Antibody Fv variants against a DUF3892 domain-containing protein

The target is a DUF3892 domain-containing protein from Bacillota, and the sequence used here may represent one domain of it. The binding site spans one face of a helix, the neighbouring strands and nearby loops, and it mixes hydrophobic side chains with polar and charged ones.

Target sequence: MDPNKAIIQSVHYGDGGISAVQFQDGRVVDIANAIAMTEAGLIEDVNTGKNREGQKTLRSYPDGDPSNNLSNLPRF

Starting design: VH: QVQLVQSGAEVKKPGASVKVSCKGSGYNFAFHNIHWVRQAPGQRLEWIGEIFPLVATTKYNQKFKGRVTLTVDISASTAYMELSSLRSEDTAVYYCARALFSPITRTRLDIWGQGTLVTVSS VL: DVVMTQSPLSLPVTPGEPASISCRSSQSLVLSNGNTFLNWYLQKPGQSPQLLIYGASNRDSGVPDRFSGSGSGTDFTLKISRVEAEDVGVYYCMQTIQSHLTFGQGTKVEIK

This is the structural model for those sequences.
Amino acid sequence: MDPNKAIIQSVHYGDGGISAVQFQDGRVVDIANAIAMTEAGLIEDVNTGKNREGQKTLRSYPDGDPSNNLSNLPRF
Amino acid sequence: QVQLVQSGAEVKKPGASVKVSCKGSGYNFAFHNIHWVRQAPGQRLEWIGEIFPLVATTKYNQKFKGRVTLTVDISASTAYMELSSLRSEDTAVYYCARALFSPITRTRLDIWGQGTLVTVSS
Amino acid sequence: DVVMTQSPLSLPVTPGEPASISCRSSQSLVLSNGNTFLNWYLQKPGQSPQLLIYGASNRDSGVPDRFSGSGSGTDFTLKISRVEAEDVGVYYCMQTIQSHLTFGQGTKVEIK
């Protein structure tokens, strides 16, 4: 197991979608840092995409396991 | 217990570069952004930029137009700010600060280094 | 850039009396959900800045309750209910609505 890999426990939604994530150890990072971590392969079960404005966002992996879908996580 | 300790004062000539270090201890250095802020004599605080140490991503104040570079050495729990092409108006105290983040209140700079005086004179 | 404007810039006070510092921003620091992105810092003579208030009204850990913050939109206030000698220094507001952080000019509080 990679000790630097993180699991998203909950998400915060702001005006433009996910604005922050909280990891299983309680750490909170903003969406920009979460995207940078995802691009570095440091977060389980997510990748990046773009919204309608072309801005980077977090996405769940398409179809596979609904339990890791970001929209199904608790909100904080 | 949480602290940031900066390198000592520097005296530089115009056109030179300076690299200020900021060592963090007492917390998980990699997971909190480090901000850099300066204060010229008698002037307000001025934001320079920030770095997320875990993946070394940066944001910069456009005023510095590529004269500033922020880096980290995670194994040493140390952030660095390098400012090049120094001018006399760059004379200031340079601070590093740890950011705490909440989506409700966003960034707060809760722990600051002691400051590093950089003097630029001919 | 968000411009932050403080008043007064100099505030001589008698110990034991209240003090009030105003901060105005060139654009709203409040989202539609009420979230507010204004911090206050104190820089005591010869020291680094220290966080006092975040989110306009939340005291940082260890900050005495004589400090209180309020405001909304573009207008914010820091109040000190009874100024003590240790409260002298320069107070700065700072917006966090943008990633490019900006500070007010500072308000120098001093004992007269």

All structures and binding effects described here are computed rather than measured, and they may be mistaken. The prefixes H: and L: mark the binder's heavy and light chains, and residues without a prefix belong to the target. Numbering is sequential along each chain and follows no antibody convention. Each variant is made from and compared with the working design, the best one up to that point.

1. The variant has aspartate in place of H:Asn28, a CDR-H1 residue with no lasting target contact. Assuming the binder acquires this change, the complex is predicted to be far more stable. H:Asp28 forms a salt bridge with Arg27 on a target strand, and nearby H:Phe31 gains contact with Val29. The charge pair probably adds attraction of its own and helps seat the loop. This variant becomes the working design.

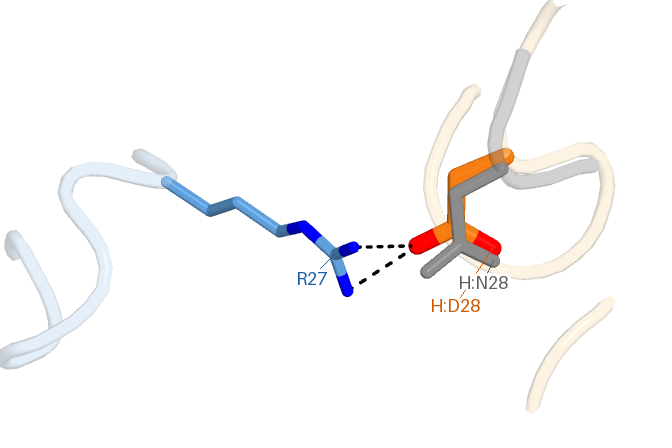
Aspartate in place of H:Asn28 beside target Arg27, with the old side chain in gray, the new one in orange and the target in blue. These views use one predicted model apiece and draw its polar contacts as dashes; the description keeps to bonds found in a majority of the models.

2. Tyrosine stands in place of H:Leu100, which lies in CDR-H3 and makes no consistent contact with the target. Introducing it leaves the predicted affinity about unchanged. The tyrosine also finds no partner, which may explain the tolerance, although H:Phe31 loses contact with Phe23. The working design keeps leucine.

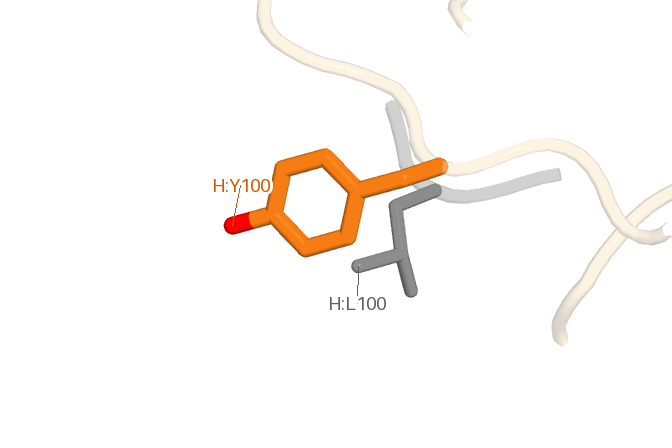
Tyrosine in place of H:Leu100, with no target residue near enough to be drawn.

3. The variant combines glutamate in place of H:Asp28, tyrosine in place of H:Phe31, leucine in place of H:Phe52 and tyrosine in place of H:Phe101. In the working design, H:Asp28 pairs with Arg27, and H:Phe31 lies against Phe23, Arg27, Val29 and Met37. H:Phe52 in CDR-H2 meets Asn33 and Met37 on the helix, while H:Phe101 in CDR-H3 covers strand residues Ala20, Val28, Val29 and Asp30. In this binder, the changes greatly reduce predicted binding. The complex cannot be modelled reliably, so contacts do not explain the loss and no single change can be blamed. None is carried forward.

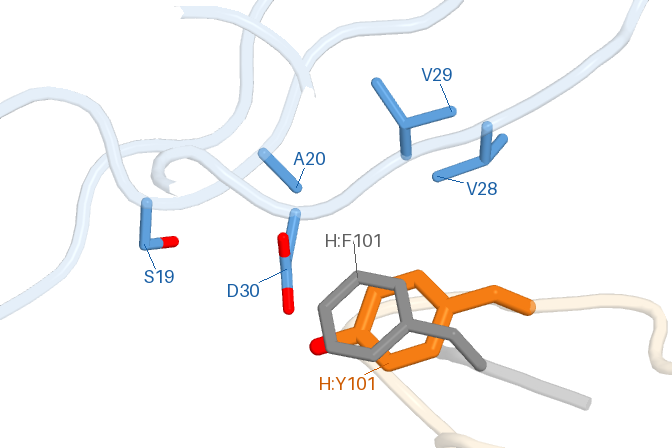
Tyrosine in place of H:Phe101, with target Ser19, Ala20, Val28, Val29 and Asp30.

4. Glutamine is put in place of H:Phe31, whose ring rests on Phe23, Arg27, Val29 and Met37. This variant is expected to bind the target less well. The glutamine touches only Arg27, to which it forms a hydrogen bond, and the H:Asp28 salt bridge disappears. A polar contact appears to be a poor exchange for a ring covering this largely hydrophobic patch. The change is not kept.

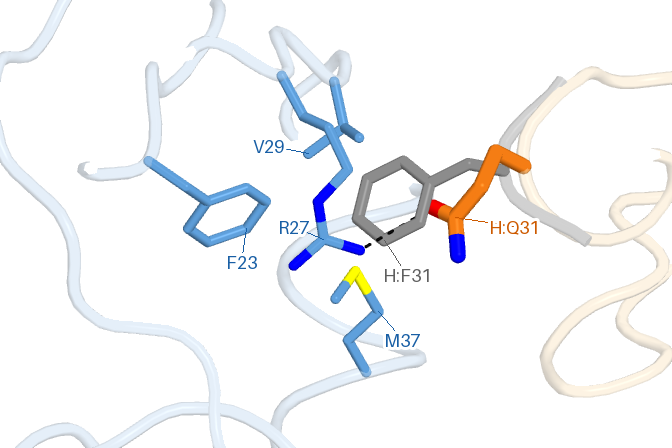
Glutamine in place of H:Phe31, with target Phe23, Arg27, Val29 and Met37.

5. The variant has asparagine in place of H:Asp28, threonine in place of H:Asn33, valine in place of H:Leu54 and lysine in place of H:Pro103. The original residues respectively pair with Arg27, hydrogen-bond to target Asn33, lie against Met37 and Leu42, and rest on His12, Ala20 and Phe76. With these changes, the complex is predicted to be far less stable. No dependable binding arrangement emerges. Removing the charge at H:28 reverses variant 1 and probably contributes, but the share of each change is unknown. The working design stands.

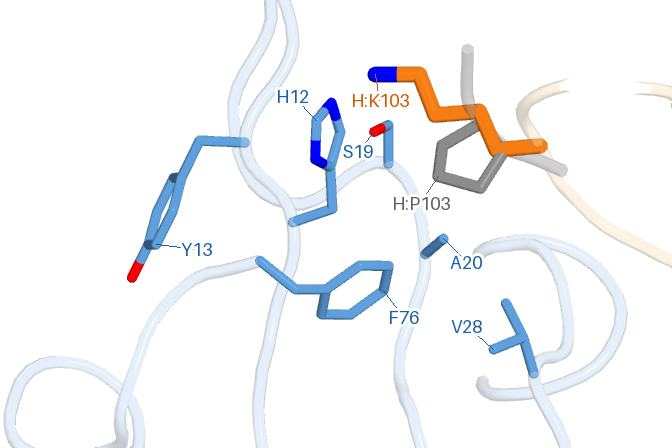
Lysine in place of H:Pro103, with target His12, Tyr13, Ser19, Ala20, Val28 and Phe76.

6. Isoleucine stands in place of H:Phe31, which spans Phe23, Arg27 and Val29 on the strands and Met37 on the helix. Introducing it decreases the computed affinity. The isoleucine reaches Arg27 and Val29 but neither Phe23 nor Met37, and the H:Asp28 salt bridge is again lost. Hydrophobicity alone therefore seems insufficient, and a broad aromatic face may both cover the patch and hold the loop in position. The change is set aside.

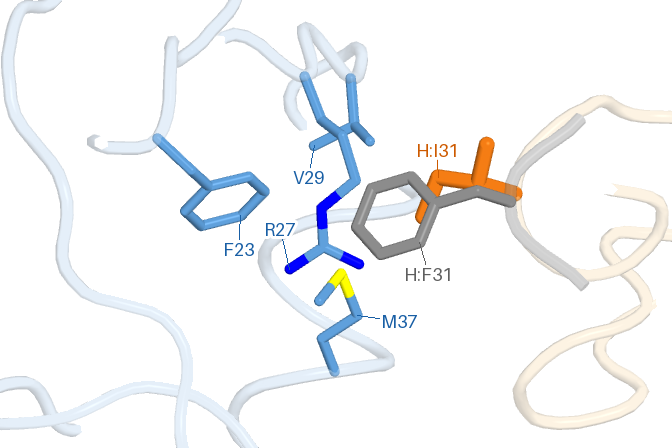
Isoleucine in place of H:Phe31, with target Phe23, Arg27, Val29 and Met37.

7. The variant has glycine in place of H:Asp28, the salt-bridge partner of Arg27. In this binder, glycine reduces predicted binding. It makes no lasting target contact, and H:Phe31 loses its hold on Phe23, Val29 and Met37. Together with variants 4 and 6, this suggests that the salt bridge and the aromatic contact support each other. Aspartate is retained.

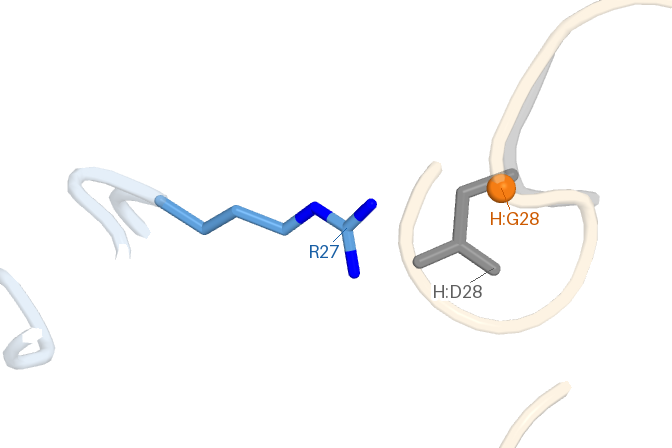
Glycine in place of H:Asp28, with target Arg27.

8. Tyrosine is put in place of H:Pro103, the CDR-H3 residue seated against His12, Ala20 and Phe76. This variant is predicted to bind more weakly. The tyrosine keeps only the His12 contact, and H:Phe101 parts from Val28 and Val29, although L:Leu31 settles against Asp15. The compact, rigid proline probably fits this surface and shapes the loop in a way that the bulky ring cannot. Proline stays in the working design.

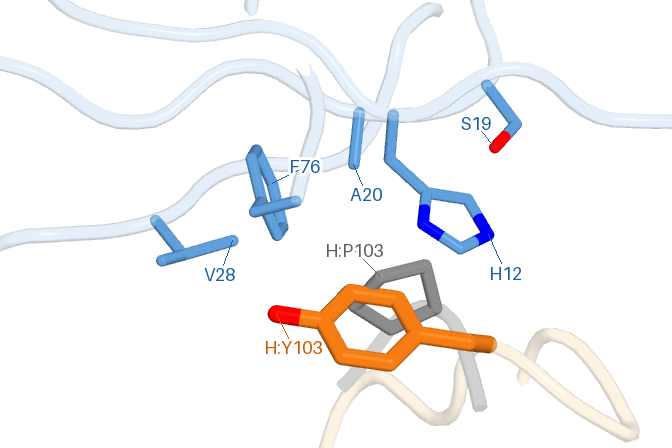
Tyrosine in place of H:Pro103, with target His12, Ser19, Ala20, Val28 and Phe76.

9. The variant has lysine in place of L:Leu31, a CDR-L1 residue that just grazes Asp15 in a target loop. Assuming the binder acquires this change, the modelled complex is about as stable as before. The lysine likewise only brushes Asp15 and forms no salt bridge. An opposite charge nearby seems to add little unless the groups actually pair. The change is not carried forward.

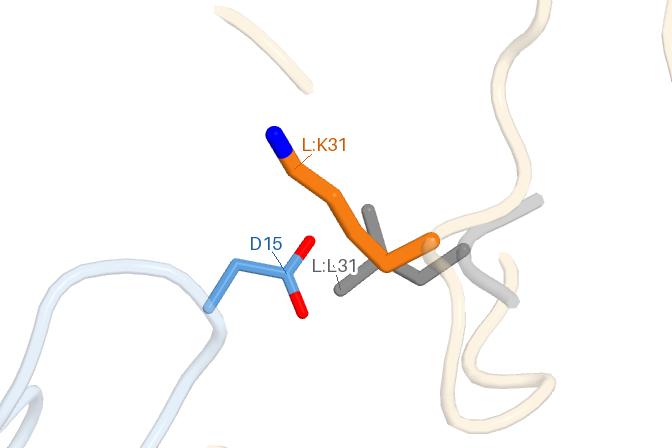
Lysine in place of L:Leu31, with target Asp15.

10. Tryptophan stands in place of H:Phe31, which contacts Phe23, Arg27, Val29 and Met37. Introducing it increases the predicted affinity. The tryptophan meets the same residues, and H:Val55 in CDR-H2 gains contact with Met37. The larger indole probably covers the patch more fully, consistent with the poorer predictions for glutamine and isoleucine. This variant, carrying H:Asp28 and H:Trp31, becomes the working design.

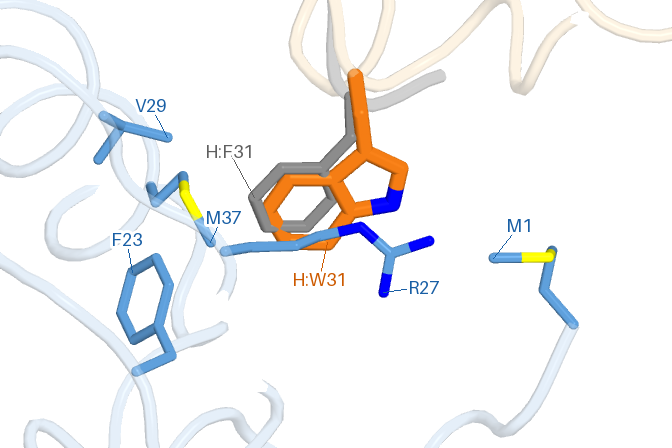
Tryptophan in place of H:Phe31, with target Met1, Phe23, Arg27, Val29 and Met37.

11. The variant combines phenylalanine in place of H:Asp28, tyrosine in place of H:Phe52, arginine in place of H:Thr57 and leucine in place of H:Phe101. Beforehand, H:Asp28 pairs with Arg27, H:Phe52 meets Asn33 and Met37, H:Thr57 in CDR-H2 touches Ala36, and H:Phe101 covers Ala20 and Val28 through Asp30. In this binder, the combination sharply reduces computed binding. H:Tyr52 keeps the helix contacts, and H:Arg57 lies along Ala32, Asn33 and Ala36, with a hydrogen bond to Asn33. However, H:Phe28 has no stable partner, H:Leu101 misses Ala20, and H:Trp31 trades Phe23, Val29 and Met37 for Asp25. The lost salt bridge and displaced tryptophan are plausible causes, though the changes are not separated. None is kept.

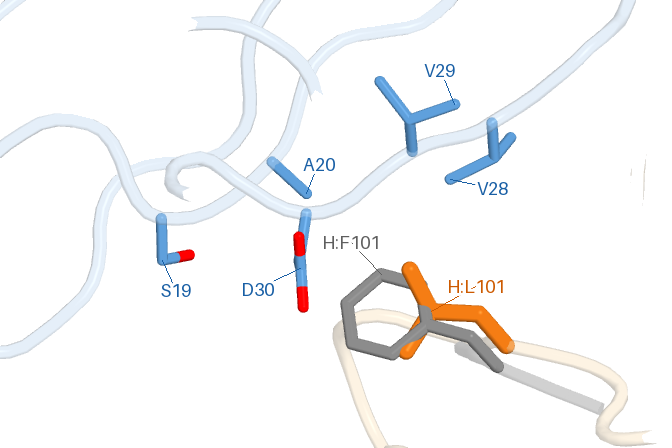
Leucine in place of H:Phe101, with target Ser19, Ala20, Val28, Val29 and Asp30.

12. The variant combines asparagine in place of H:Thr57, tyrosine in place of H:Phe101, aspartate in place of L:Leu31 and glutamine in place of L:His100. Beforehand, H:Thr57 touches Ala36, H:Phe101 covers Ala20 and Val28 through Asp30, L:Leu31 grazes Asp15, and L:His100 in CDR-L3 has no regular target contact. This variant is expected to bind the target better. H:Asn57 keeps Ala36 and adds a hydrogen bond to Asn33, while H:Tyr101 preserves the strand contacts. Neither new light-chain residue engages the target steadily, but L:Ser32 now hydrogen-bonds to Asp15, and L:Asn33 to the Tyr13 backbone. The gain may come from adding polar contacts around intact packing, but it cannot be assigned to one change. All four enter the working design.

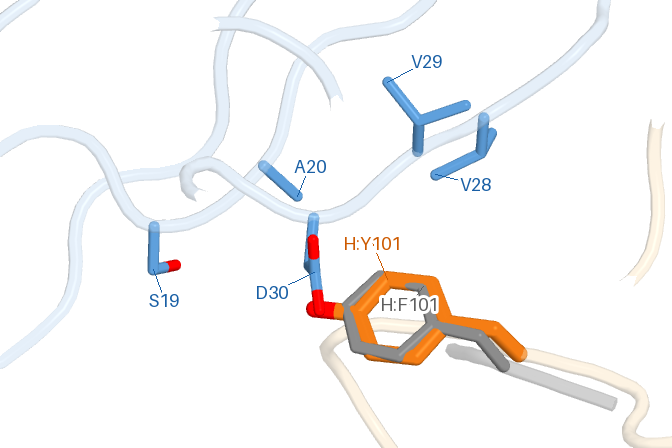
Tyrosine in place of H:Phe101, with target Ser19, Ala20, Val28, Val29 and Asp30.

13. The variant has glutamine in place of H:Asp28, leucine in place of H:Phe52, valine in place of H:Leu54 and tyrosine in place of H:Asn57. The aspartate pairs with Arg27, while these CDR-H2 residues together contact Asn33, Ala36, Met37 and Leu42. With these changes, the complex is predicted to be much less stable. H:Gln28 only skims Arg27, H:Leu52 retains Asn33 and Met37, and H:Val54 keeps Leu42 but loses Met37. H:Tyr57 rests on Ala32 and Ala36 without the hydrogen bond to Asn33. Elsewhere, H:Trp31 loses Phe23 and Val29, and H:Tyr101 loses Ala20. The interface appears to loosen across the heavy-chain loops, with no single cause isolated. The working design is unchanged.

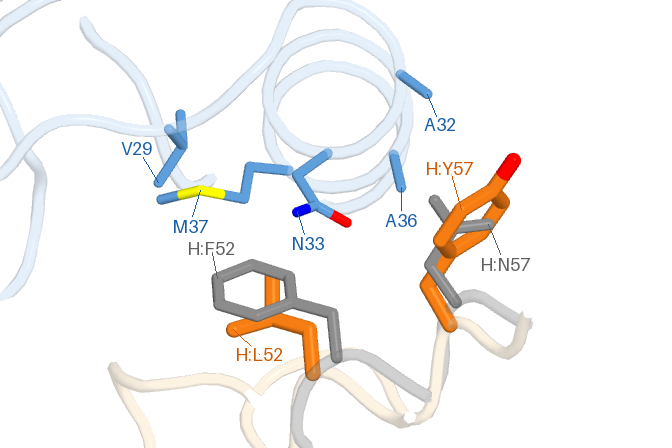
Tyrosine in place of H:Asn57 and leucine in place of H:Phe52, with target Val29, Ala32, Asn33, Ala36 and Met37.

14. Threonine stands in place of H:Asn33, the CDR-H1 residue that hydrogen-bonds to target Asn33. Introducing it leaves the computed affinity roughly the same. The threonine makes only glancing contact with Asn33, so the original hydrogen bond seems to contribute little net stability. The working design keeps asparagine.

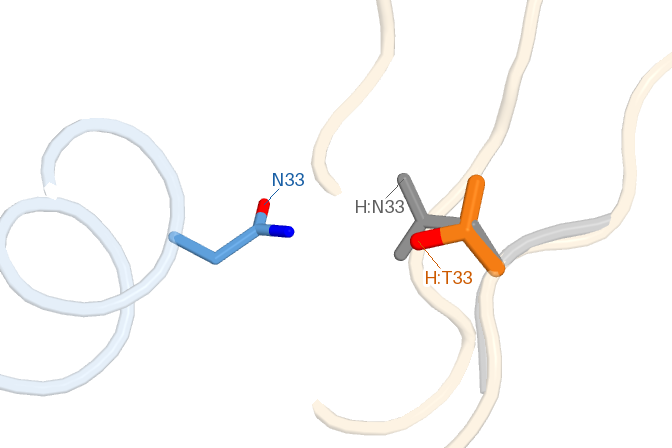
Threonine in place of H:Asn33, with target Asn33.

15. The variant has glutamate in place of H:Asp28, which pairs with Arg27. In this binder, the change does not appreciably alter predicted binding. Glutamate preserves the salt bridge, suggesting that negative charge matters more here than exact side-chain length. Aspartate is retained.

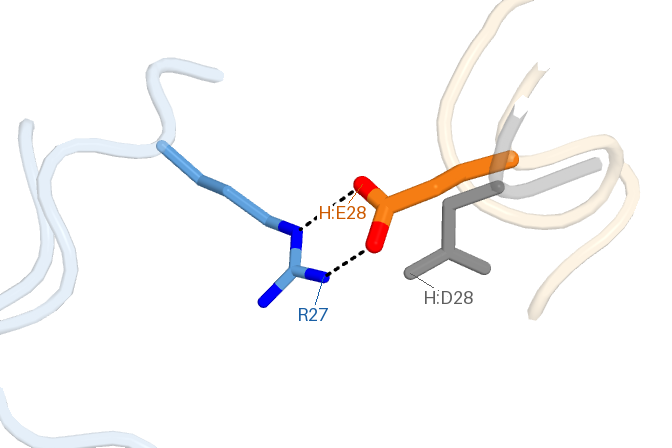
Glutamate in place of H:Asp28, with target Arg27.

16. Tyrosine is put in place of H:Asn33, a hydrogen-bond partner of Asn33 on the target helix. This variant is predicted to bind less well. The tyrosine lies against Asn33 and hydrogen-bonds to it, as well as to the side chain and backbone of Asp30. H:Phe52 exchanges Met37 for Val29, H:Trp31 loses Val29, H:Tyr101 loses Ala20, and H:Glu50 comes close to the similarly charged Asp30. The bulky ring probably shifts the interface, so that lost packing and charge repulsion outweigh the new hydrogen bonds. The change is not kept.

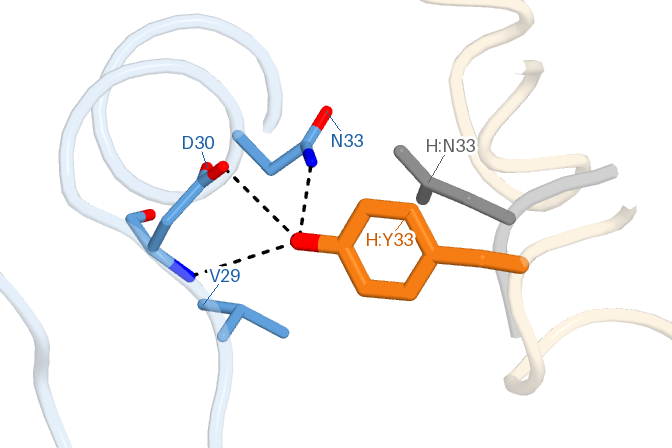
Tyrosine in place of H:Asn33, with target Val29, Asp30 and Asn33.

The best design overall is variant 12. It differs from the start by H:Asp28, H:Trp31, H:Asn57, H:Tyr101, L:Asp31 and L:Gln100. It is predicted to bind far better than the starting design, and its interface is modelled with confidence.

Final design: VH: QVQLVQSGAEVKKPGASVKVSCKGSGYDFAWHNIHWVRQAPGQRLEWIGEIFPLVANTKYNQKFKGRVTLTVDISASTAYMELSSLRSEDTAVYYCARALYSPITRTRLDIWGQGTLVTVSS VL: DVVMTQSPLSLPVTPGEPASISCRSSQSLVDSNGNTFLNWYLQKPGQSPQLLIYGASNRDSGVPDRFSGSGSGTDFTLKISRVEAEDVGVYYCMQTIQSQLTFGQGTKVEIK

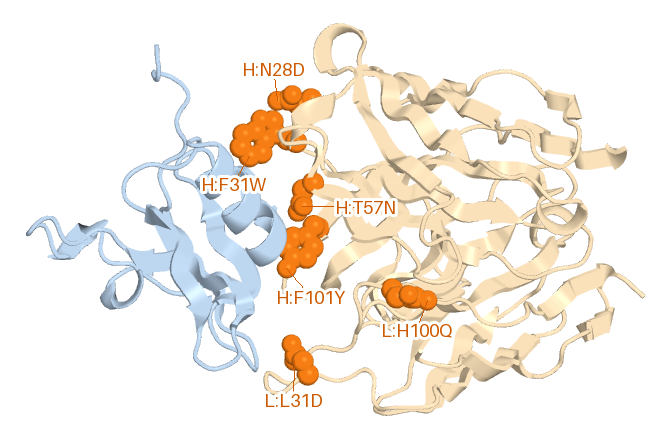
The whole final complex, with the target in pale blue, the binder in pale orange and the side chains that differ from the start as orange spheres.

Against this target, the predictions most clearly favor an acidic residue at H:28, either aspartate or glutamate, paired with Arg27, together with a large aromatic residue at H:31 over Phe23, Arg27, Val29 and Met37. Tryptophan is the best of those tried there. At H:103, they favor compact proline over tyrosine against His12, Ala20 and Phe76.

Other features of the favored interface are not tested individually. An aromatic ring at H:101 covers Ala20 and Val28 through Asp30, and hydrophobic H:Phe52, H:Leu54 and H:Val55 gather around Met37. Polar contacts complete the site: H:Asn57 with Asn33, H:Lys59 in a salt bridge with Asp30, L:Ser32 with Asp15, and L:Asn33 with His12 and the Tyr13 backbone.

The predictions tolerate tyrosine at H:100, lysine at L:31 and threonine at H:33. They disfavor removing the charge at H:28, giving up the aromatic ring at H:31, and placing a bulky tyrosine at H:33 or H:103. In this series, added hydrogen bonds accompany better predicted binding only when the hydrophobic packing is preserved.